User: What is the target, and where does the binder sit?

Expert: It is lupeol synthase from Pentapetalae, possibly just one domain. The site is largely helical, mixing aromatic and small side chains with a few lysines.

User: Here is the target sequence: MHFLIYLYGSWGICYTYATWFAVKGLIASGKNYNNCPSLRKACQFLLSKQLSNGGWGESYLSCQNKVYTNLAHDRANLVQTSWALLSLIGAGQAEIDPTPIHRGMKLLINSQMEDGDFPQQVILLVLPCNFRKKIY

And the starting 83-residue minibinder: DFDEELFDEFFEEFFEAAKVILEYIADDLSDDEEDDVLDLFLKAPLEDMKEFAIEQGILVSDEQIEQFEKLFDEFADEFLDEQ

Modelled complex:
Amino acid sequence: MHFLIYLYGSWGICYTYATWFAVKGLIASGKNYNNCPSLRKACQFLLSKQLSNGGWGESYLSCQNKVYTNLAHDRANLVQTSWALLSLIGAGQAEIDPTPIHRGMKLLINSQMEDGDFPQQVILLVLPCNFRKKIY
Amino acid sequence: DFDEELFDEFFEEFFEAAKVILEYIADDLSDDEEDDVLDLFLKAPLEDMKEFAIEQGILVSDEQIEQFEKLFDEFADEFLDEQ
């Protein structure tokens, strides 16, 4: 049993997590979707890994295999889904095609309504764009 | 006490993933853009990981936090030397 999974769950796994920080770095350097091929490549990577349920679910085995590896049974992980959505939104993907972001947001909203617990970071950063329009 | 072996494996895995992602996306970055991305890779993940570890009670004392930061910096220095 991988000790990090036991202790941390999904946190810090792996290519999704690293992509999130790469996108932050590019945005911090003043880049945007239209002027930065690297941002577009990062978005394309994440979109290629989106599950049919709208989420992302990367296994810790990605690190051991050295290749992006899905969780068993194509399960989504809410924290990783949040990192992927934050990356896509921050990079400006919604202005090109918002459908992948809407699908991921729908999964997060439906999961919150069923279980009640939701990463605070996701609620504050991802939901306000569309959620505020519906609430306020 | 600080469990160095726990975090050795974790940091090694993070920087392996970081290497792969940078190789995938960085073909067209200028030197300034590459420096900004690397700077964020070295600072923001450390702060995120540290905050989580403190919240979980894994890091409690200032000494443990310093050891965590020093260990991360050792892996980050090696990562920079490989770039």

How should I read its mutations?

Expert: Each step is compared with the parent, the best design so far. All structures and effects here are model predictions, plausible but untested.

User: What happens with phenylalanine 7 to leucine plus phenylalanine 14 to arginine?

Expert: Predicted binding is sharply reduced. Phe7 has no consistent target contact, while Phe14 lies against target Tyr17. The variant cannot be placed reliably. Swapping a ring for a charge may hurt, but either mutation could be responsible.

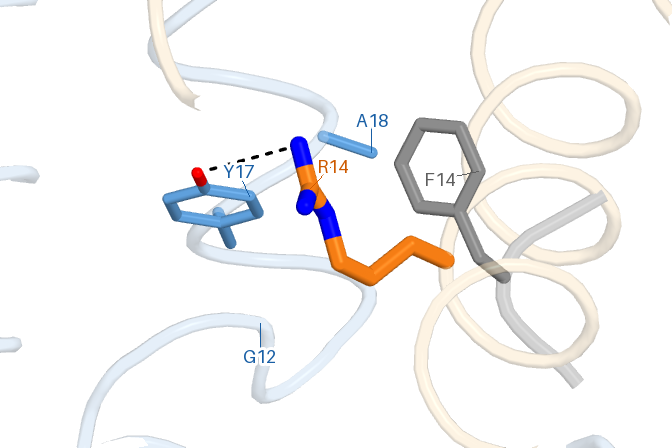
Phenylalanine 14 to arginine near target Tyr17 and Ala18, with the old side chain gray, the new orange and target residues blue. Here and below, any dashes link polar atoms that lie close in one sampled model; only those that persist from model to model count as bonds in the text.

User: Aspartate 27 to proline with phenylalanine 52 to tyrosine?

Expert: The pair scores far below the parent, with no trustworthy pose. Asp27 grazes target Lys41, and Phe52 meets target Tyr8 and Trp11. Proline could constrain the loop, or the added hydroxyl could fit poorly.

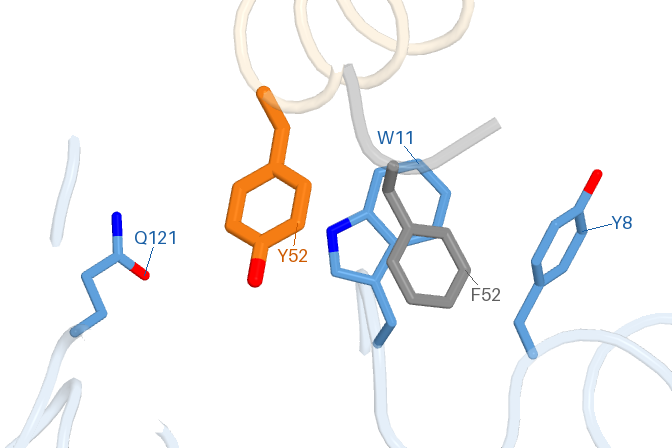
Phenylalanine 52 to tyrosine, overlaid on the parent's pose, near target Tyr8 and Trp11.

User: Glutamine 56 to arginine?

Expert: This is a predicted loss. Gln56 has no stable target contact here and the variant's placement is uncertain, so contacts offer no explanation.

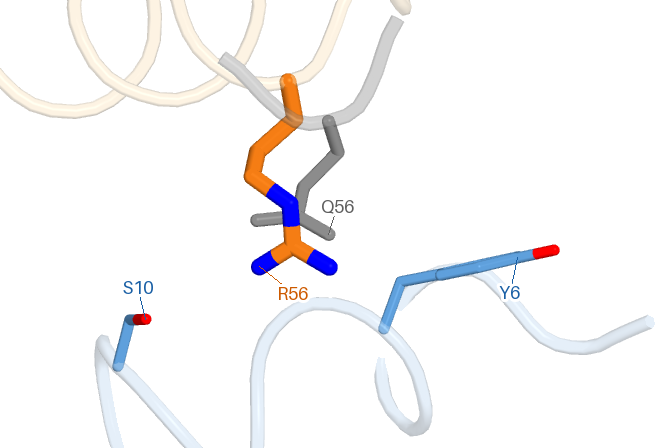
Glutamine 56 to arginine near target Tyr6 and Ser10.

User: Tyrosine 24 to phenylalanine and isoleucine 25 to phenylalanine?

Expert: Predicted affinity is much lower. Tyr24 rests on target Lys41, while Ile25 touches target Ser38 and hydrogen-bonds to it through the backbone. No clear pose remains, perhaps from the missing hydroxyl or the added bulk.

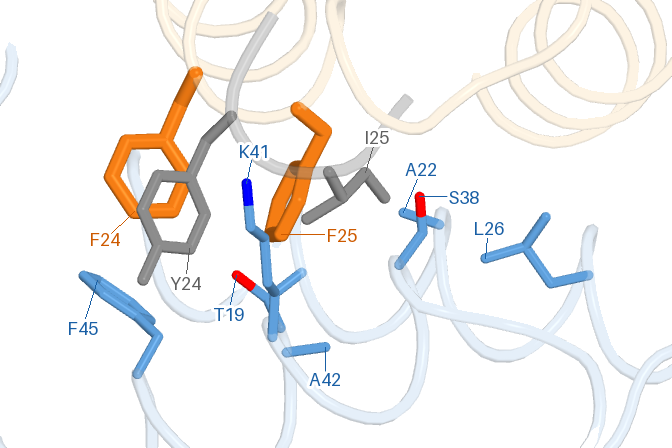
Tyrosine 24 and isoleucine 25, each to phenylalanine, near target Ser38 and Lys41.

User: Valine 37 to alanine?

Expert: It brings a large predicted loss and an unresolved pose. Val37 packs against target Leu26, and alanine is probably too short to keep that hydrophobic contact.

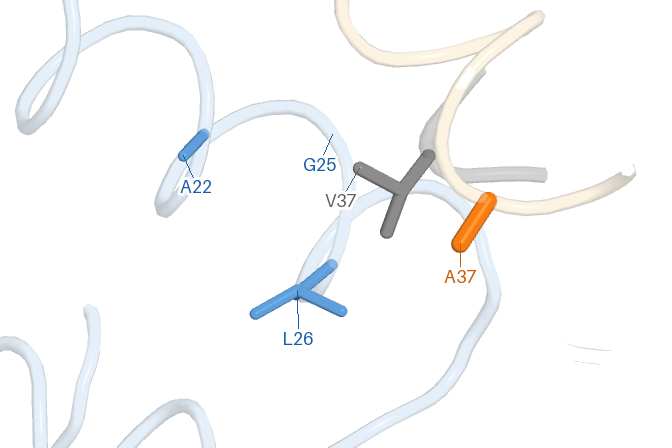
Valine 37 to alanine near target Leu26.

User: Alanine 17 to leucine?

Expert: Predicted binding is greatly reduced. Ala17 sits against target Cys14 and Tyr15. With leucine the model finds no convincing arrangement, suggesting there is little spare room.

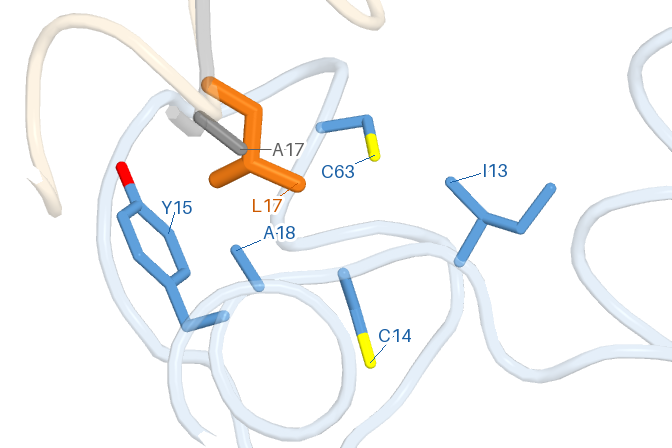
Alanine 17 to leucine near target Cys14 and Tyr15.

User: Methionine 49 to glutamine?

Expert: It scores far below the parent, and its docking is uncertain. Met49 contacts target Trp11 and Tyr17, whose rings likely suit a greasy chain better than a polar amide.

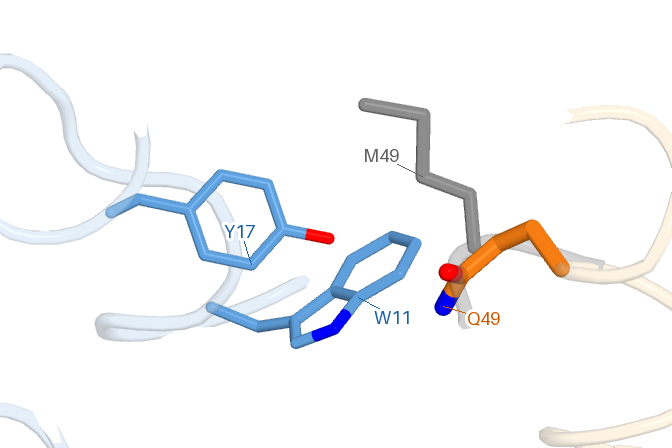
Methionine 49 to glutamine, overlaid on the parent's pose, near target Trp11 and Tyr17.

User: Phenylalanine 52 to arginine?

Expert: Predicted binding is improved, making this the parent. Phe52 touches target Tyr8 and Trp11; in a shifted pose, Arg52 keeps only Trp11, and binder Asp48 loses its hydrogen bond to that tryptophan. Arginine can lie favorably against an aromatic ring, which may contribute.

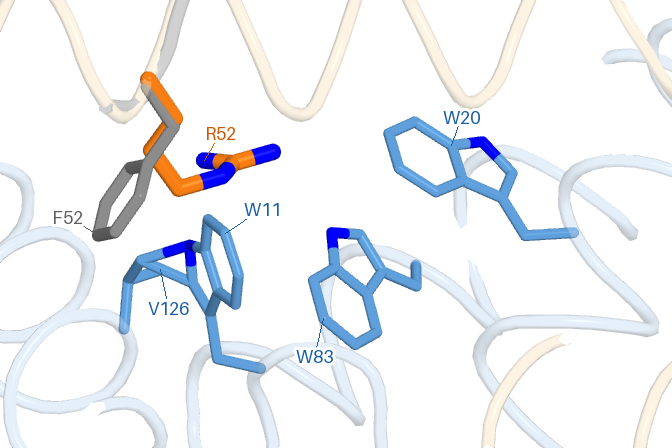
Phenylalanine 52 to arginine near target Trp11, with the old binder overlaid on the new pose.

User: Aspartate 48 to asparagine?

Expert: Predicted affinity is far lower. Asp48 hydrogen-bonds to target Tyr17 and touches target Phe21. Asparagine is similar in size but yields no dependable pose, possibly because it accepts that bond less well.

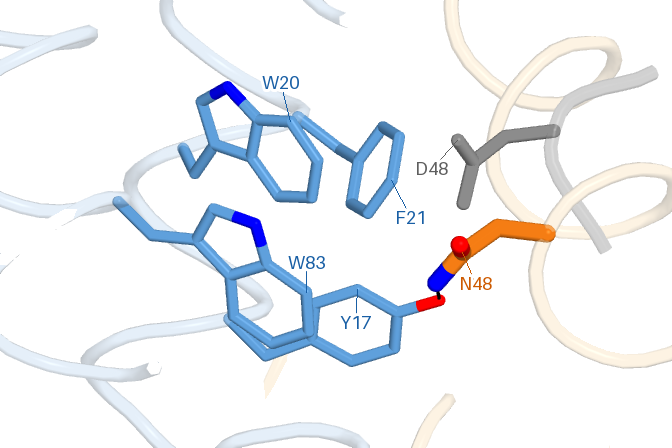
Aspartate 48 to asparagine near target Tyr17 and Phe21.

User: Proline 45 to alanine?

Expert: This is a large predicted gain, and it carries forward. Both residues touch target Phe21, but alanine restores a backbone NH and probably regularizes the second helix. Binder Phe14 gains target Ala18 and Phe21, and binder Ile21 gains Thr19, while binder Glu33 and Ala44 lose some packing.

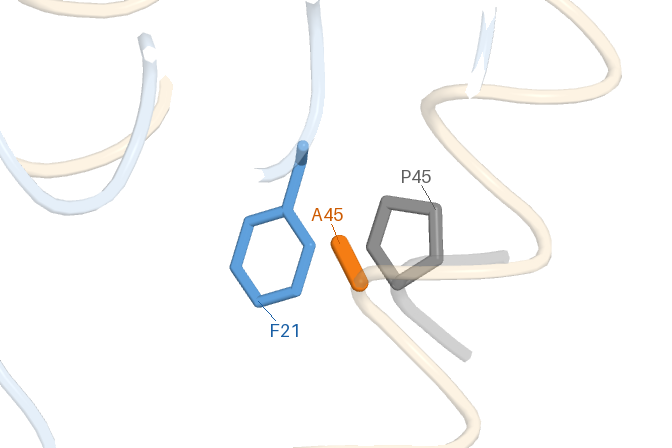
Proline 45 to alanine beside target Phe21.

User: Leucine 22 to tyrosine with glutamate 33 to tyrosine?

Expert: Together they score far below the parent. Binder position 22 only brushes target Ala22 either way. Tyr33 gives up glutamate's salt bridge with target Lys31 to contact target Ala22, Leu26 and Ser38. The lost charge pair may matter, though neither mutation is tested alone.

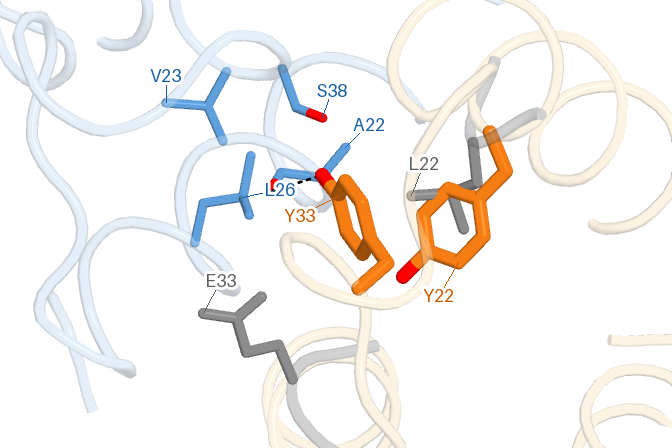
Leucine 22 and glutamate 33, each to tyrosine, near target Ala22 and Leu26, with the old binder overlaid on the new pose.

User: Phenylalanine 41 to threonine and aspartate 48 to proline?

Expert: Predicted binding is heavily reduced. Thr41 keeps target Phe21 and Ala22 but no longer reaches Ala18. Pro48 adds target Trp20, loses the hydrogen bond to Tyr17 and may distort its helix. Binder Gln56 also leaves target Trp11. Either mutation could be at fault.

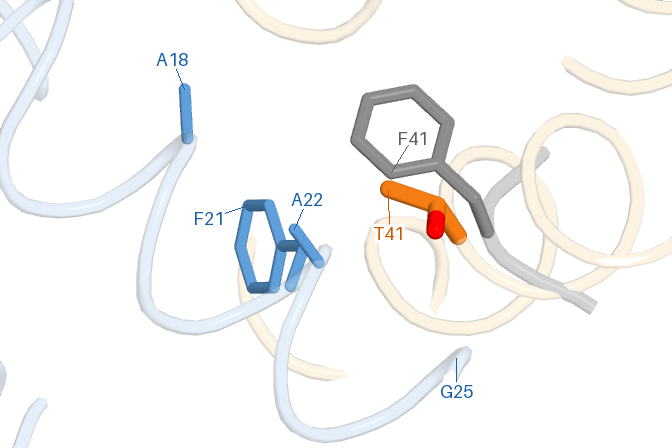
Phenylalanine 41 to threonine near target Ala18, Phe21 and Ala22.

User: Isoleucine 21 to valine plus aspartate 48 to histidine?

Expert: Predicted affinity is higher, and both join the parent. Val21 keeps target Tyr15, Ala18 and Thr19 but loses Phe45. His48 retains the hydrogen bond to target Tyr17 and extends packing from Phe21 to Tyr17, Trp20 and Trp83. A polar ring plausibly suits this aromatic cluster, though this step cannot divide the credit.

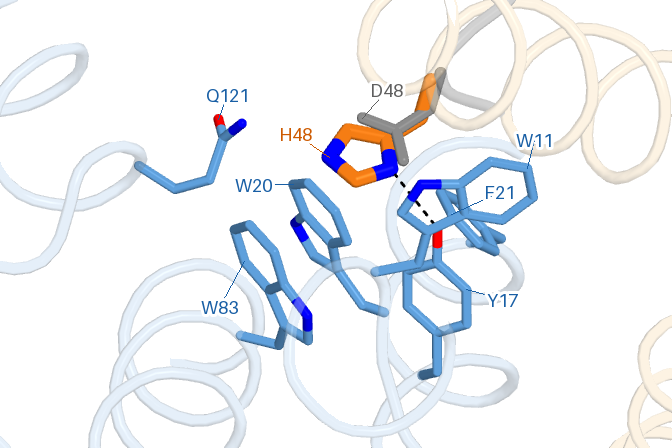
Aspartate 48 to histidine among target Tyr17, Trp20, Phe21 and Trp83.

User: Arginine 52 to phenylalanine?

Expert: The reversal is a large predicted loss. Both touch target Trp11, but only arginine can make the side-chain hydrogen bond it now has to the backbone of target Ser10. Binder Phe7 also loses target Phe3, Leu7 and Trp11, so arginine may help seat the first helix.

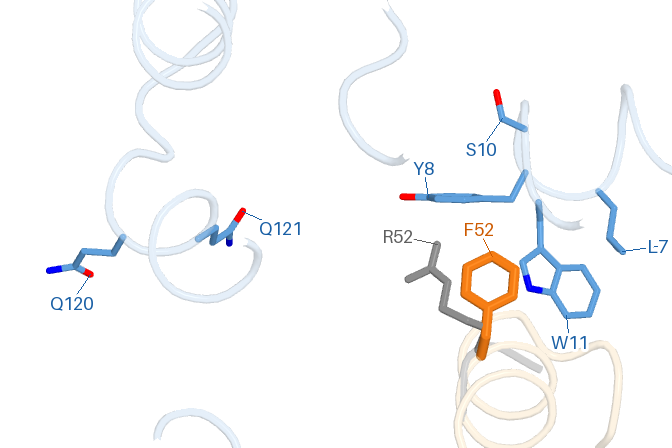
Arginine 52 to phenylalanine near target Ser10 and Trp11.

User: Methionine 49 to alanine?

Expert: Predicted affinity is much lower, with no credible pose. Alanine likely cannot reach target Trp11 and Tyr17 as methionine does. Taken with glutamine, this suggests both length and hydrophobicity count.

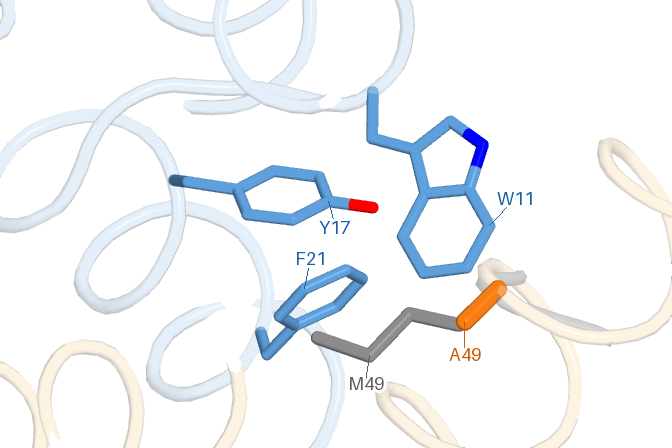
Methionine 49 to alanine, overlaid on the parent's pose, near target Trp11 and Tyr17.

User: Histidine 48 to aspartate?

Expert: It scores below the parent. Aspartate still hydrogen-bonds to target Tyr17 and touches Trp20 and Phe21, but loses packing against Tyr17 and Trp83. With binder Val21 held constant, this isolates a benefit from histidine, probably its ring.

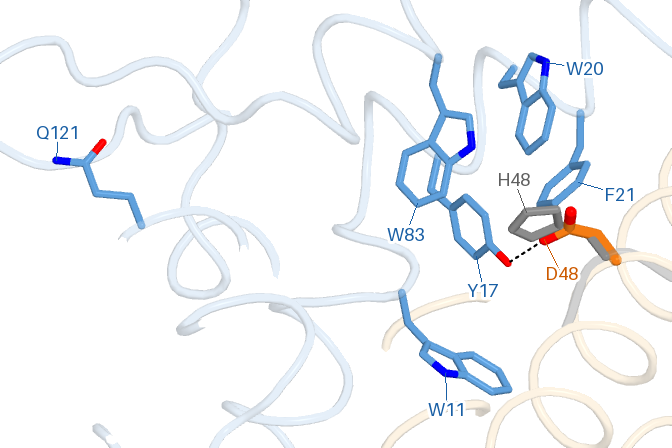
Histidine 48 to aspartate among target Tyr17, Trp20, Phe21 and Trp83.

User: Glutamate 9 to methionine?

Expert: Predicted binding is reduced. Both touch target Leu4, but binder Phe7, Phe10 and Phe41 each lose some packing, while binder Leu6 gains target Leu7. The local contact does not explain the drop.

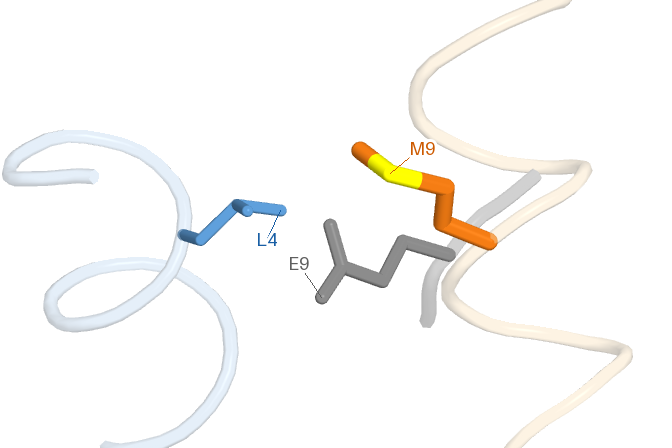
Glutamate 9 to methionine beside target Leu4.

User: What about glutamine 56 to arginine in this parent?

Expert: Predicted affinity is lower here too. Gln56 now hydrogen-bonds to target Tyr6, Ser10 and Trp11. Arginine bonds to Ser10 and the Tyr6 backbone but misses Trp11, and binder Phe7 and Phe10 lose packing. The shorter amide seems to fit better, though these bonds cannot explain the earlier loss.

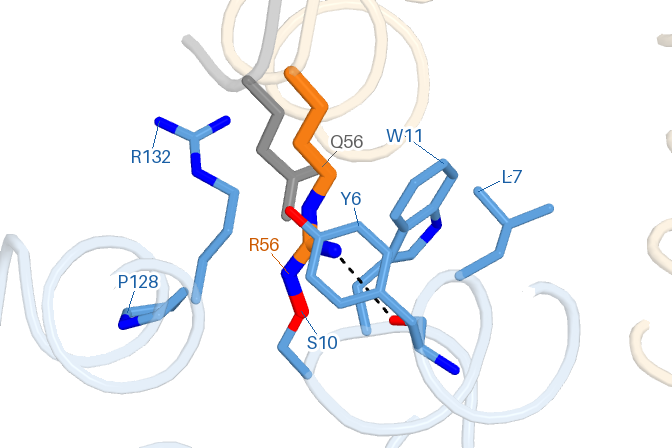
Glutamine 56 to arginine near target Tyr6, Ser10 and Trp11.

User: Aspartate 27 to asparagine?

Expert: The result is a large predicted loss. Asp27 now forms a salt bridge with target Lys41, which asparagine replaces with a neutral hydrogen bond. Some contacts from binder Phe7, Phe10 and Gln56 also disappear. The negative charge probably helps anchor this loop.

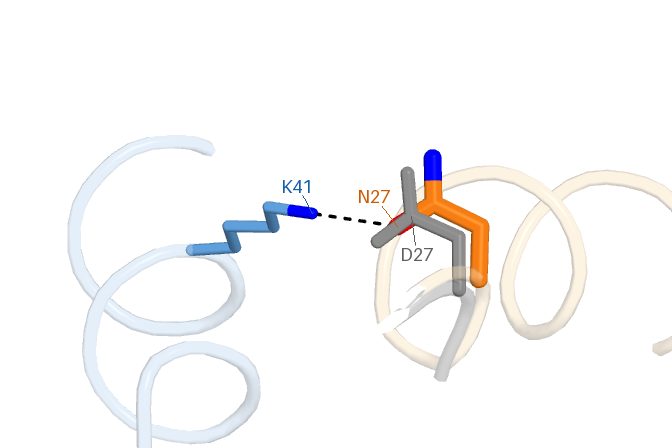
Aspartate 27 to asparagine beside target Lys41.

User: Which design is best overall?

Expert: The one combining isoleucine 21 to valine, proline 45 to alanine, aspartate 48 to histidine and phenylalanine 52 to arginine. It scores far above the start, with a confidently predicted interface.

Its sequence is: DFDEELFDEFFEEFFEAAKVVLEYIADDLSDDEEDDVLDLFLKAALEHMKERAIEQGILVSDEQIEQFEKLFDEFADEFLDEQ

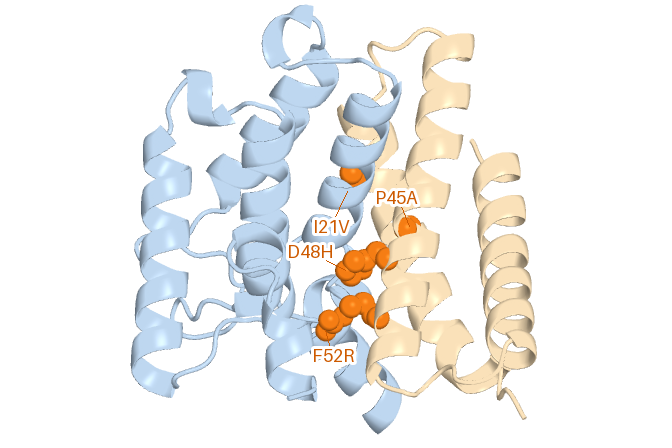
The final complex, target pale blue and binder pale orange, with side chains that differ from the start as orange spheres.

User: What does this target want from a binder?

Expert: The predictions favor hydrophobic packing on its aromatic face, supported by well-placed polar groups. Binder Met49 covers target Trp11 and Tyr17, and Val37 meets Leu26. Binder Phe10, Phe14 and Phe41 add broad packing, though none is tested alone. Small alanines suit binder position 17, against target Cys14 and Tyr15, and position 45, against Phe21.

Among polar residues, they favor histidine at binder position 48 within the aromatic cluster, arginine at 52 and glutamine at 56 near target Ser10 and Trp11, and aspartate at 27 opposite target Lys41. Glutamate is preferred to methionine at 9, and binder Glu33 may help by pairing with target Lys31.

They argue against bulk at binder position 17, proline at 45, shortening 37 or 49, a polar amide at 49, and removing the charge at 27.